# An antibody Fv against a Streptomyces ricin B lectin domain, mutation by mutation

The surface this Fv covers is mostly loop. One stretch presents an arginine and a tyrosine among isoleucines and a proline, and beside it a second loop and nearby strands mix hydrophobic side chains with polar and acidic ones. The target is a ricin B lectin domain-containing protein from Streptomyces, and the sequence may be just one domain of it.

Target: MAPIIPDGDYWIRNAAFEDLYVDLSGNSTAPNTPICGWELHKGANQKWHVTTTNGVNQYVIKSAAGDAFISQSDIRIYPPQIAGQPVPLQWSIEPVGENLFRIAFVYANGVITLPSNRKGTQLNLEEWIGERNQKWLFESA

Starting design: VH: QVQLQESGAELVRPGASVKLSCKASGYNFTKNFSNWVKQRPGQGLEWIGNIDPGLGFINYNQKFKDKATLTVDKSSNTAYIQLSSPTSEDSAVYYCTRWYQITDYWGQGTTLTVSA VL: DIQLTQSPALMSASPGEKVTMTCSASSSVAHAYWYQQKPRSSPKPWIYLTSNLASGVPARFSGSGSGTSYSLTISSMEAEDAATYYCQQSGQSSSTFGGGTKLELK

Modelled complex:
């Protein structure tokens, strides 16, 4: 079956807060670096290498800034936060509307969510409730 | 107010499975990790594992993966730990703890005694 | 698994003395958490995210550190501070406690 998202480089935009893109904070590849919503400036820390894995609709998402993958923060904060980590994490990227996708944890109920429209807000994992802030557009970079 | 109400003290025979409970109130049960911690008499604390009723995460300390089973009942806001084949080494106080944002909440503990 | 070693295991201090205890991790961790426990009581959250005091904790307590080395300091010992203190490292999916430091009033 052909992948839903072709392997490639993307700007990842929030469907609710349409000016905000997935951004690796401060261009840092240190573990637990926050991944936030930020206005598009097209830097390496906003360019994401999206690559299919062996699972159906499963992907790893690596920053163009270096060895930082979209993953869970290991800092104990609830809800679980999204951060750059050196070890890849597989995500299920699933269509949820016309050109809209959710980015779901493979073995749990969590989806990547942008909880606020303030730039610099860290992405988190929340239950899927179908709100637009849990939906993303993958724009070819 | 946040409250964690743990089940009462238990005395069990070796090998008889036991299930301890922790009822949460004053808070959204499905938006928190429920954690379990063991403390043997006169000894330190051991993290057993956690469970998130909403997100569905279940994580175990490797030491306890064959001993403990964590479950939840969302309708009653209750977390459970079941201990299989208890031995005297399982005699301890078991704490339920709740992880909210950056703050811990701890129950009063449940004393389990496994009779020799 | 990340192991935490607390030092010293046992210490004593007179009222007014500065107290420092340490927690060493076998590999780098993001933060340490500290708990105070008195006999016949559940542990109480004391310090979270390395340096933040939990609600009700006296200002004479402080926490510091990074990487593999963390500490809890009492600027001036008081009788009520006699207790066992545990450090913890904790991520989302795993956690470890140290063996504890028992602090006695001299």
């Amino acid at each position: 079956m052909a992948p839903i998202i072709p392997d490639g480089d993307y700007w990842i935009r929030n469907a609710a807060f349409e000016d905000l893109y997935v951004d690796l904070s401060g261009n840092s590849t240190a573990p637990n670096t926050p991944i936030c919503g930020w206005e598009l400036h097209k830097g390496a820390n906003q360019k994401w290498h999206v690559t299919t894995t062996n699972g159906v609709n499963q992907y790893v998402i690596k920053s163009a800034a270096g060895d930082a993958f979209i993953s869970q923060s290991d800092i104990r904060i609830y809800p679980p936060q999204i951060a750059g980590q050196p070890v890849p994490l597989q995500w299920s990227i699933e269509p949820v509307g016309e050109n809209l996708f959710r980015i779901a944890f493979v073995y749990a109920n969590g989806v990547i969510t942008l909880p606020s429209n303030r730039k610099g807000t860290q992405l988190n994992l929340e239950e899927w409730i179908g709100e637009r802030n849990q939906k993303w557009l993958f724009e070819s970079a | 107010q946040v409250q964690l109400q743990e089940s009462g003290a238990e005395l069990v025979r070796p090998g008889a499975s036991v299930k301890l409970s922790c009822k949460a109130s004053g808070y959204n049960f499905t938006k928190n990790f429920s954690n379990w911690v063991k403390q043997r008499p006169g000894q330190g604390l051991e993290w057993i594992g956690n469970i998130d009723p909403g997100l569905g995460f279940i994580n175990y300390n490797q030491k306890f993966k064959d001993k403990a089973t964590l479950t939840v009942d969302k309708s009653s806001n209750t977390a459970y730990i079941q201990l299989s084949s208890p031995t005297s080494e399982d005699s301890a106080v078991y704490y339920c703890t709740r992880w909210y944002q950056i703050t811990d909440y701890w129950g009063q503990g449940t004393t389990l005694t496994v009779s020799a | 698994d990340i192991q935490l070693t607390q030092s010293p295991a046992l210490m004593s201090a007179s009222p007014g003395e500065k107290v420092t205890m340490t927690c060493s991790a076998s590999s780098s961790v993001a933060h340490a958490y500290w708990y105070q426990q008195k006999p016949r009581s559940s542990p109480k959250p004391w310090i979270y995210l390395t340096s933040n005091l939990a609600s009700g904790v006296p200002a004479r307590f402080s926490g510091s550190g990074s990487g593999t080395s963390y500490s809890l300091t009492i600027s001036s010992m008081e009788a009520e501070d006699a207790a066992t203190y545990y450090c913890q490292q904790s991520g989302q999916s795993s956690s470890t406690f140290g063996g504890g430091t028992k602090l006695e009033l001299k």

All structures and outcomes here are computed rather than measured, so real binding may differ. Binder residues are marked HC (heavy chain) or LC (light chain), and numbering runs sequentially along each chain, without an antibody numbering scheme.

At the start, target R76 is surrounded by HC W99 and D104 and LC Y33, Q88 and S90. Target Y78 meets HC F33, D52 and Q101, while CDR-H2 reaches over to target N109 and its neighbours. Each mutant is built on the best design so far and compared with it.

## HC F57Y

For this mutant, predicted binding deteriorates. HC F57, in CDR-H2, rests against target F105, A108 and L125. Tyrosine keeps the first two and hydrogen-bonds to target Q72, but leaves L125, and the backbone bond from HC G54 to target N109 disappears. The hydroxyl may fit poorly beside this hydrophobic patch. Phenylalanine stays.

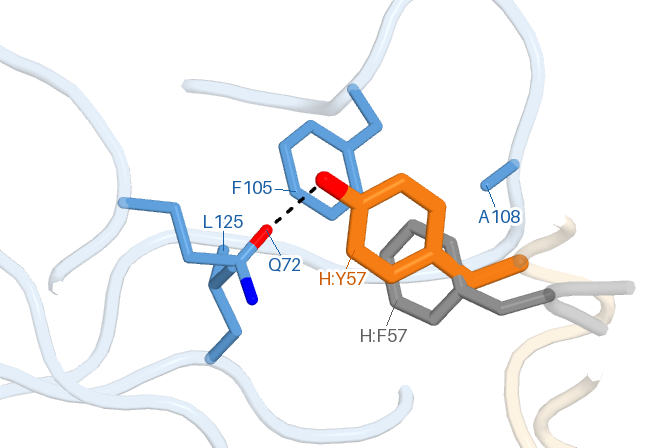
HC F57Y near target Q72, F105, A108 and L125, with the old side chain gray, the new one orange and target residues blue. Only one of the repeated predictions is pictured each time, with dashes for its possible hydrogen bonds; the description keeps to bonds found in a majority of the models.

## HC L55S

The predicted call on HC L55S is much reduced binding. This CDR-H2 leucine lies against target P80, E126 and E127, and its backbone pairs with that of target N109. With serine, no reliable bound arrangement emerges. A small polar side chain presumably cannot replace the leucine's greasy bulk, and the mutation is dropped.

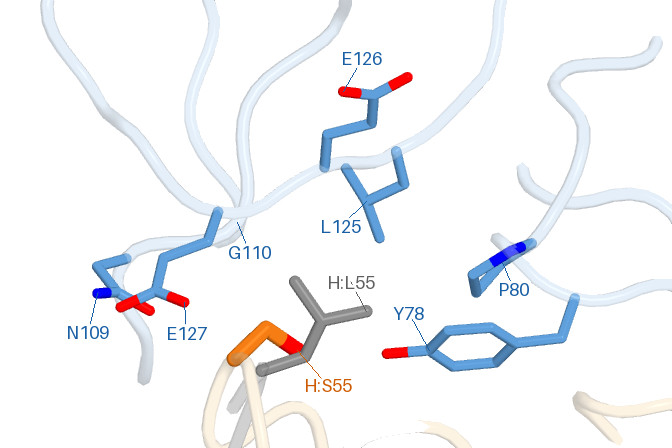
HC L55S with target P80, N109, E126 and E127.

## HC D104E

With HC D104E, binding is expected to improve. Both acids form a salt bridge from CDR-H3 to target R76, so the contacts alone don't explain the gain. Glutamate's extra methylene may let the charges meet more comfortably. This becomes the best design so far.

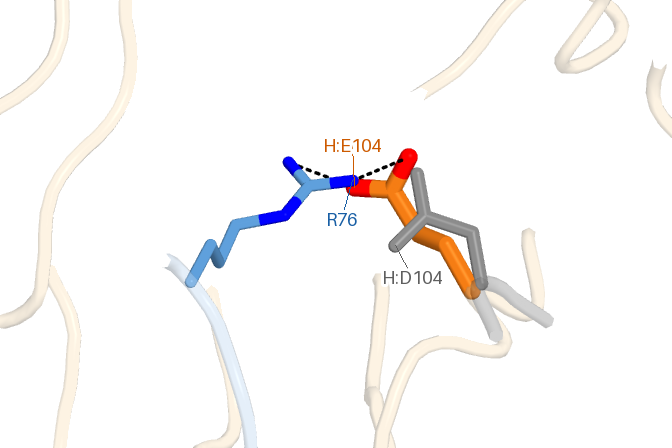
HC D104E beside target R76.

## HC L55G

For the glycine mutant, modelled binding falls sharply. The leucine's contacts with target Y78, P80, E126 and E127 give way to a complex that cannot be placed with confidence. Glycine could in principle still bond to the target N109 backbone, which suggests that the side chain itself matters. Leucine is retained.

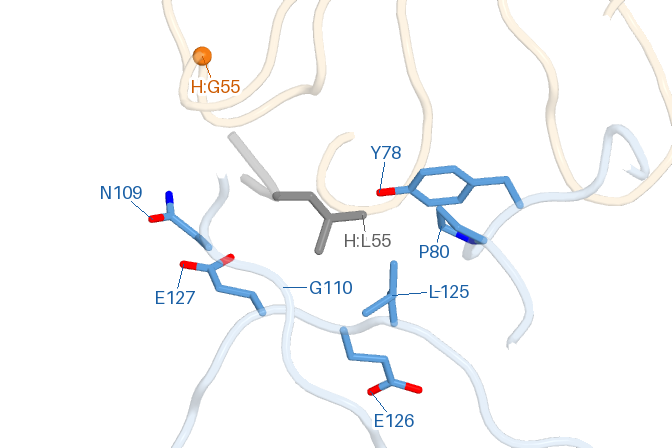
HC L55G, laid onto the earlier design's pose, with target Y78, P80, N109 and E126.

## LC Q92V

Here the prediction is enhanced binding. LC Q92, in CDR-L3, contacts target Q72 and P80 and hydrogen-bonds to the backbone of target I75 and I77. Valine gives up those bonds and only grazes the loop, so the contacts offer no obvious reason. Perhaps burying a flexible polar side chain costs more than its bonds return. Valine is carried forward alongside HC E104.

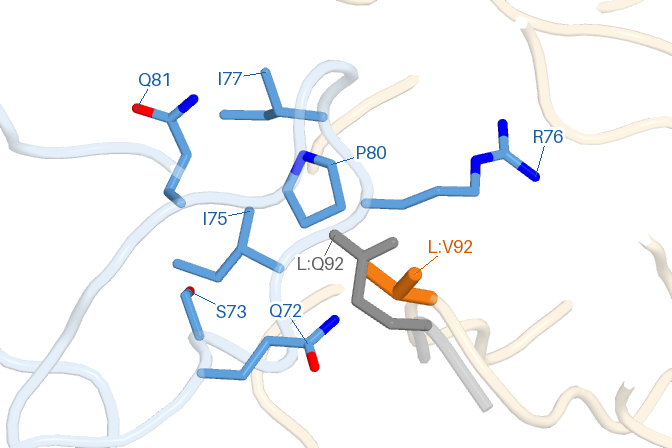
LC Q92V against target Q72, I75, R76, I77 and P80.

## HC G54K, L55Y and W99M

Making these three mutations is predicted to compromise binding badly. Beforehand, HC G54 and L55 both bond to target N109 through their backbones, and HC W99 in CDR-H3 covers target R76, I77 and Y78. Afterwards there is no trustworthy pose. Two larger residues might crowd the CDR-H2 turn, but the blame cannot be divided, and all three are discarded.

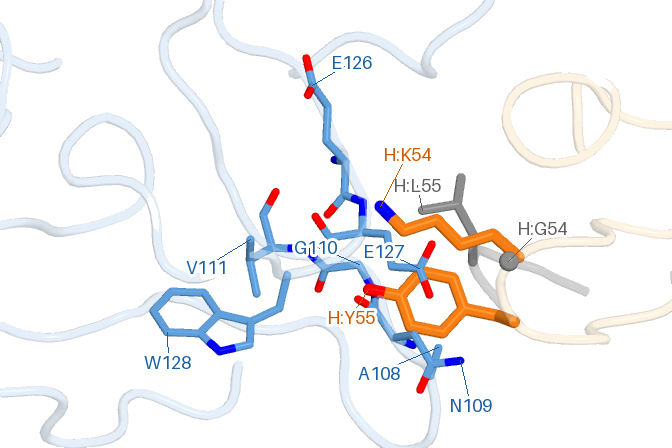
HC L55Y and G54K, laid onto the earlier design's pose, near target A108, N109, E126 and E127.

## HC W99L

For HC W99L, predicted binding stays about the same. Leucine touches target R76, I77 and Y78 just as tryptophan does, although a salt bridge between HC K31 and target E127 is lost. Hydrophobic cover seems sufficient here, even without an aromatic ring. With nothing gained, tryptophan stays.

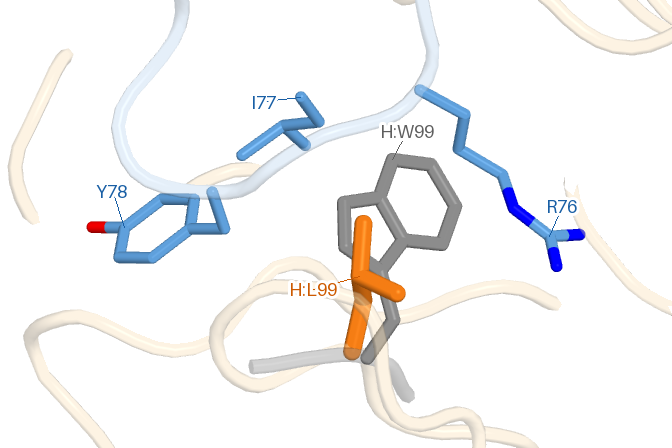
HC W99L with target R76, I77 and Y78.

## HC Q101G

The computed verdict on HC Q101G is little or no change. This CDR-H3 position hydrogen-bonds to target Y78 backbone to backbone, and glycine preserves that bond. The glutamine side chain apparently contributes little, in contrast to the leucine at HC 55. The best design so far is unchanged.

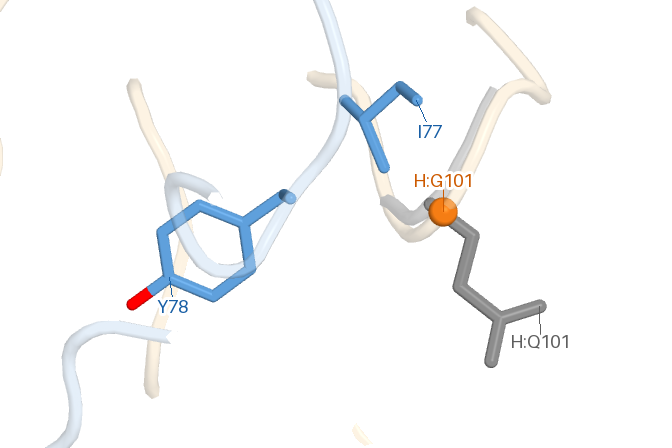
HC Q101G beside target I77 and Y78.

## HC E104R

With arginine at HC 104, binding is expected to suffer severely. The glutamate's salt bridge to target R76 is replaced by two positive groups that would face each other, and no convincing complex results. Charge repulsion is the natural inference, given that both acids pair with R76. Glutamate stays.

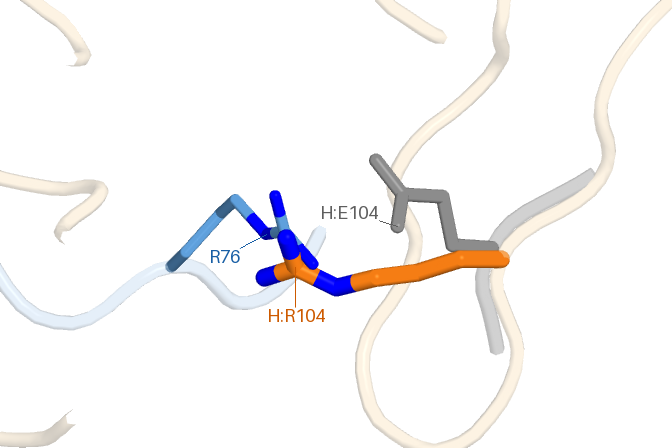
HC E104R, laid onto the earlier design's pose, beside target R76.

## HC L55P, HC I102V and LC Q88I

For this triple mutant, modelled binding deteriorates greatly. The original residues engage target P80, N109 and E126 (HC L55), I77 (HC I102) and R76 (LC Q88), whereas the mutant's placement is uncertain. Proline lacks a backbone NH, and isoleucine cannot reproduce glutamine's hydrogen bond to the arginine. Either could matter, but no single cause is isolated, and none of the three is kept.

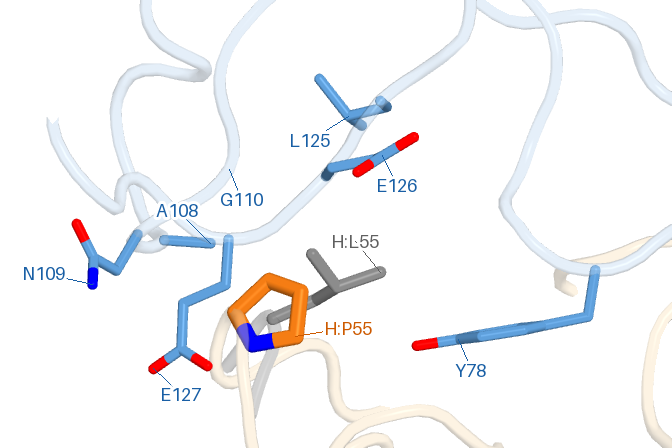
HC L55P among target Y78, N109, L125 and E126.

## HC L55V

The predicted call is weaker binding. Valine keeps the backbone bond to target N109 and touches target G110, L125 and E126, but no longer reaches P80. The links from HC G54 to target N109 and from HC K31 to target E127 also go. Valine does less damage than serine or glycine, which suggests that both hydrophobicity and length count. Leucine remains.

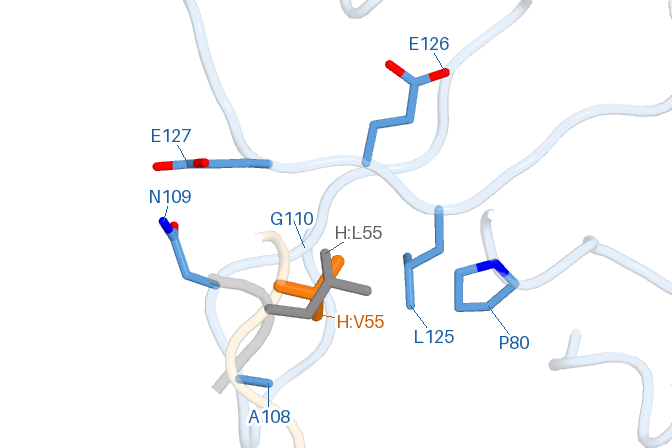
HC L55V with target P80, N109, G110, L125 and E126.

## HC G56V, HC Y100H and LC Y33W

Together, these are expected to impair binding heavily. HC G56 skims target A108 and N109, while valine makes no lasting contact. HC 100 stays at the fringe of target Y78, and LC 33 still leans on target R76. Nearby, HC G54 loses target N109 and HC F57 loses target L125. That hints at a distorted CDR-H2 turn, though the other two mutations cannot be cleared. The set is dropped.

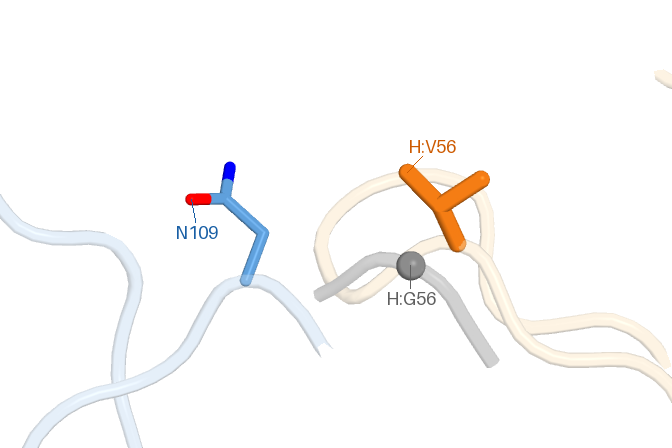
HC G56V next to target N109.

## HC L55M, HC F57W and LC G91T

For this combination, predicted binding improves. Methionine retains the leucine's contacts, including the backbone bond to target N109, and spreads onto target G110, L125 and E127. Tryptophan holds target F105 and A108 while trading L125 for Q72. In CDR-L3, threonine settles against target D74, which glycine only brushes, and LC V92 now meets target P80.

Hydrogen bonds from HC G54 to target N109 and from LC Y35 to target R76 are lost, so neither looks essential. Broader packing plausibly outweighs them, although no one mutation can take the credit. All three enter the best design so far.

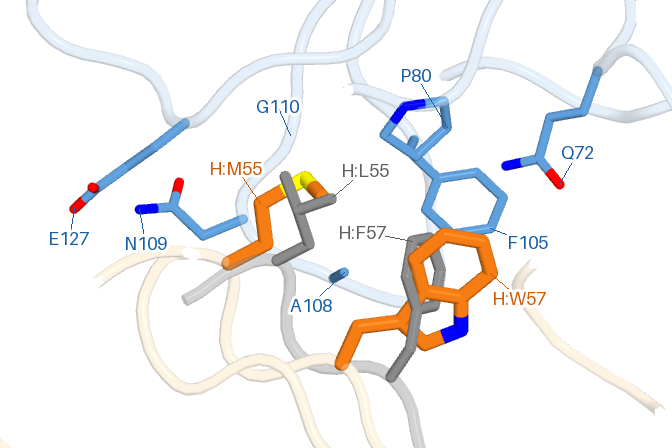
HC L55M and F57W with target Q72, P80, F105, A108, N109 and E127.

## HC W57Y, LC A30L and LC S90A

The prediction here is much weaker binding. Tyrosine hydrogen-bonds to target Q72 and keeps F105, but lets go of A108. LC L30 in CDR-L1 reaches target D74 and I75, where alanine only skirts target N32, and LC 90 stays against target R76. LC Y35 even regains its bond to R76, so the contacts explain the large drop poorly. Tyrosine's earlier showing makes it a suspect, but it isn't isolated here. Nothing is carried forward.

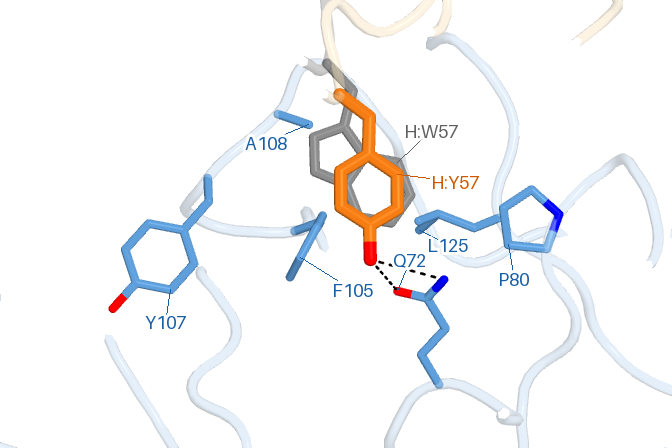
HC W57Y near target Q72, F105 and A108.

## HC F33W

With HC F33W, binding is expected to weaken. Both rings sit against target Y78 from CDR-H1, and no contact change accounts for the loss. The larger indole may simply fit less well beside the tyrosine. Phenylalanine stays.

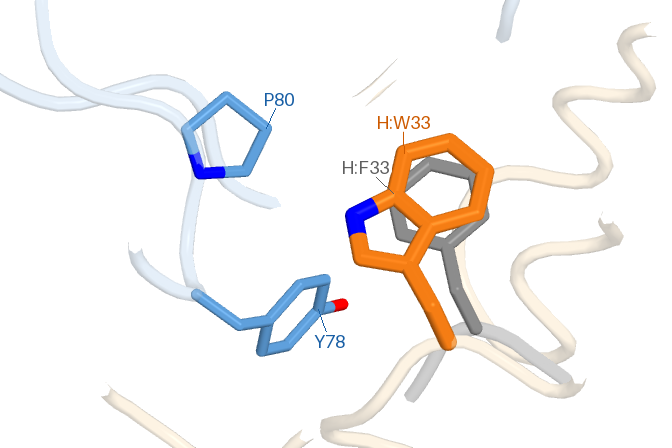
HC F33W beside target Y78 and P80.

## HC N32V, W57R and I102V

For this mutant, computed binding declines. HC 32 hardly touches target Y78 in either form. Arginine at HC 57 bonds to target Q72 and keeps F105 but loses A108, while the shorter valine at HC 102 pulls back from target I77. Thinner hydrophobic packing at these two sites is a plausible shared cause. The mutations are set aside.

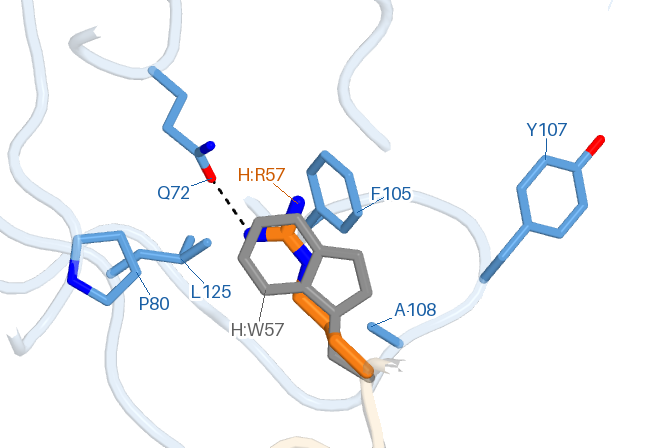
HC W57R near target Q72, F105 and A108.

## LC L49W

The predicted call is essentially unchanged binding. This CDR-L2 leucine scarcely reaches target I75, whereas tryptophan lies against target I75 and I77 and hydrogen-bonds to the R76 backbone. Meanwhile, HC Q101 loses its backbone bond to target Y78. The gains and the loss may cancel, and leucine is kept.

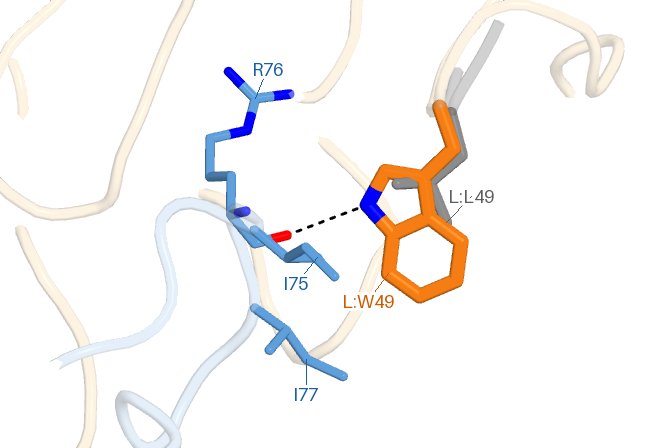
LC L49W with target I75, R76 and I77.

## What this target wants from a binder

The best design overall carries HC L55M, F57W and D104E with LC G91T and Q92V. Its interface is confidently modelled, and it is predicted to bind far better than the starting design.

Final design: VH: QVQLQESGAELVRPGASVKLSCKASGYNFTKNFSNWVKQRPGQGLEWIGNIDPGMGWINYNQKFKDKATLTVDKSSNTAYIQLSSPTSEDSAVYYCTRWYQITEYWGQGTTLTVSA VL: DIQLTQSPALMSASPGEKVTMTCSASSSVAHAYWYQQKPRSSPKPWIYLTSNLASGVPARFSGSGSGTSYSLTISSMEAEDAATYYCQQSTVSSSTFGGGTKLELK

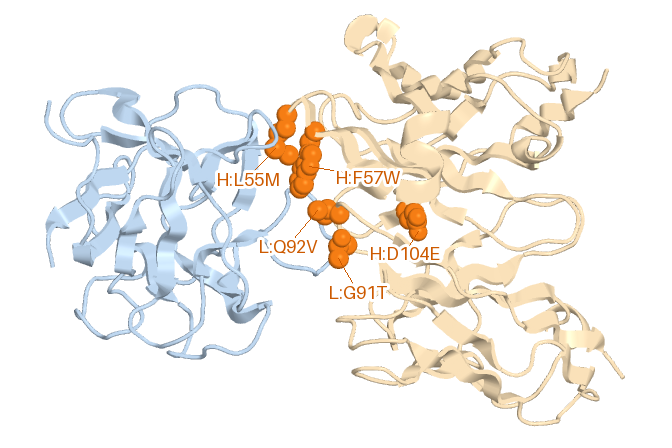
The whole final complex, with the target pale blue, the binder pale orange and side chains that differ from the start as orange spheres.

The predictions favor an acid at HC 104 facing target R76, preferably glutamate, with LC Y33, Q88 and S90 around it. HC 99 accepts tryptophan or leucine as hydrophobic cover. Target Y78 is held by HC F33, a hydrogen bond from HC D52 and the backbone of HC 101, whose side chain seems dispensable.

In CDR-H2, they favor a long hydrophobic residue at HC 55, leucine or methionine, spanning target P80 to E126 while its backbone pairs with target N109. HC 57 suits phenylalanine or tryptophan over target F105 and A108. LC 92 prefers valine to glutamine. HC M55, HC W57 and LC T91 are supported only as a group.

The predictions argue against arginine at HC 104, short side chains at HC 55, tyrosine at HC 57 and tryptophan at HC 33. Replacing the glycines at HC 54 and 56 looks risky, though that evidence comes only from combined mutations. Extra hydrogen bonds are a poor guide on this surface: every mutant that gains one from HC 57 to target Q72 is predicted to bind less well.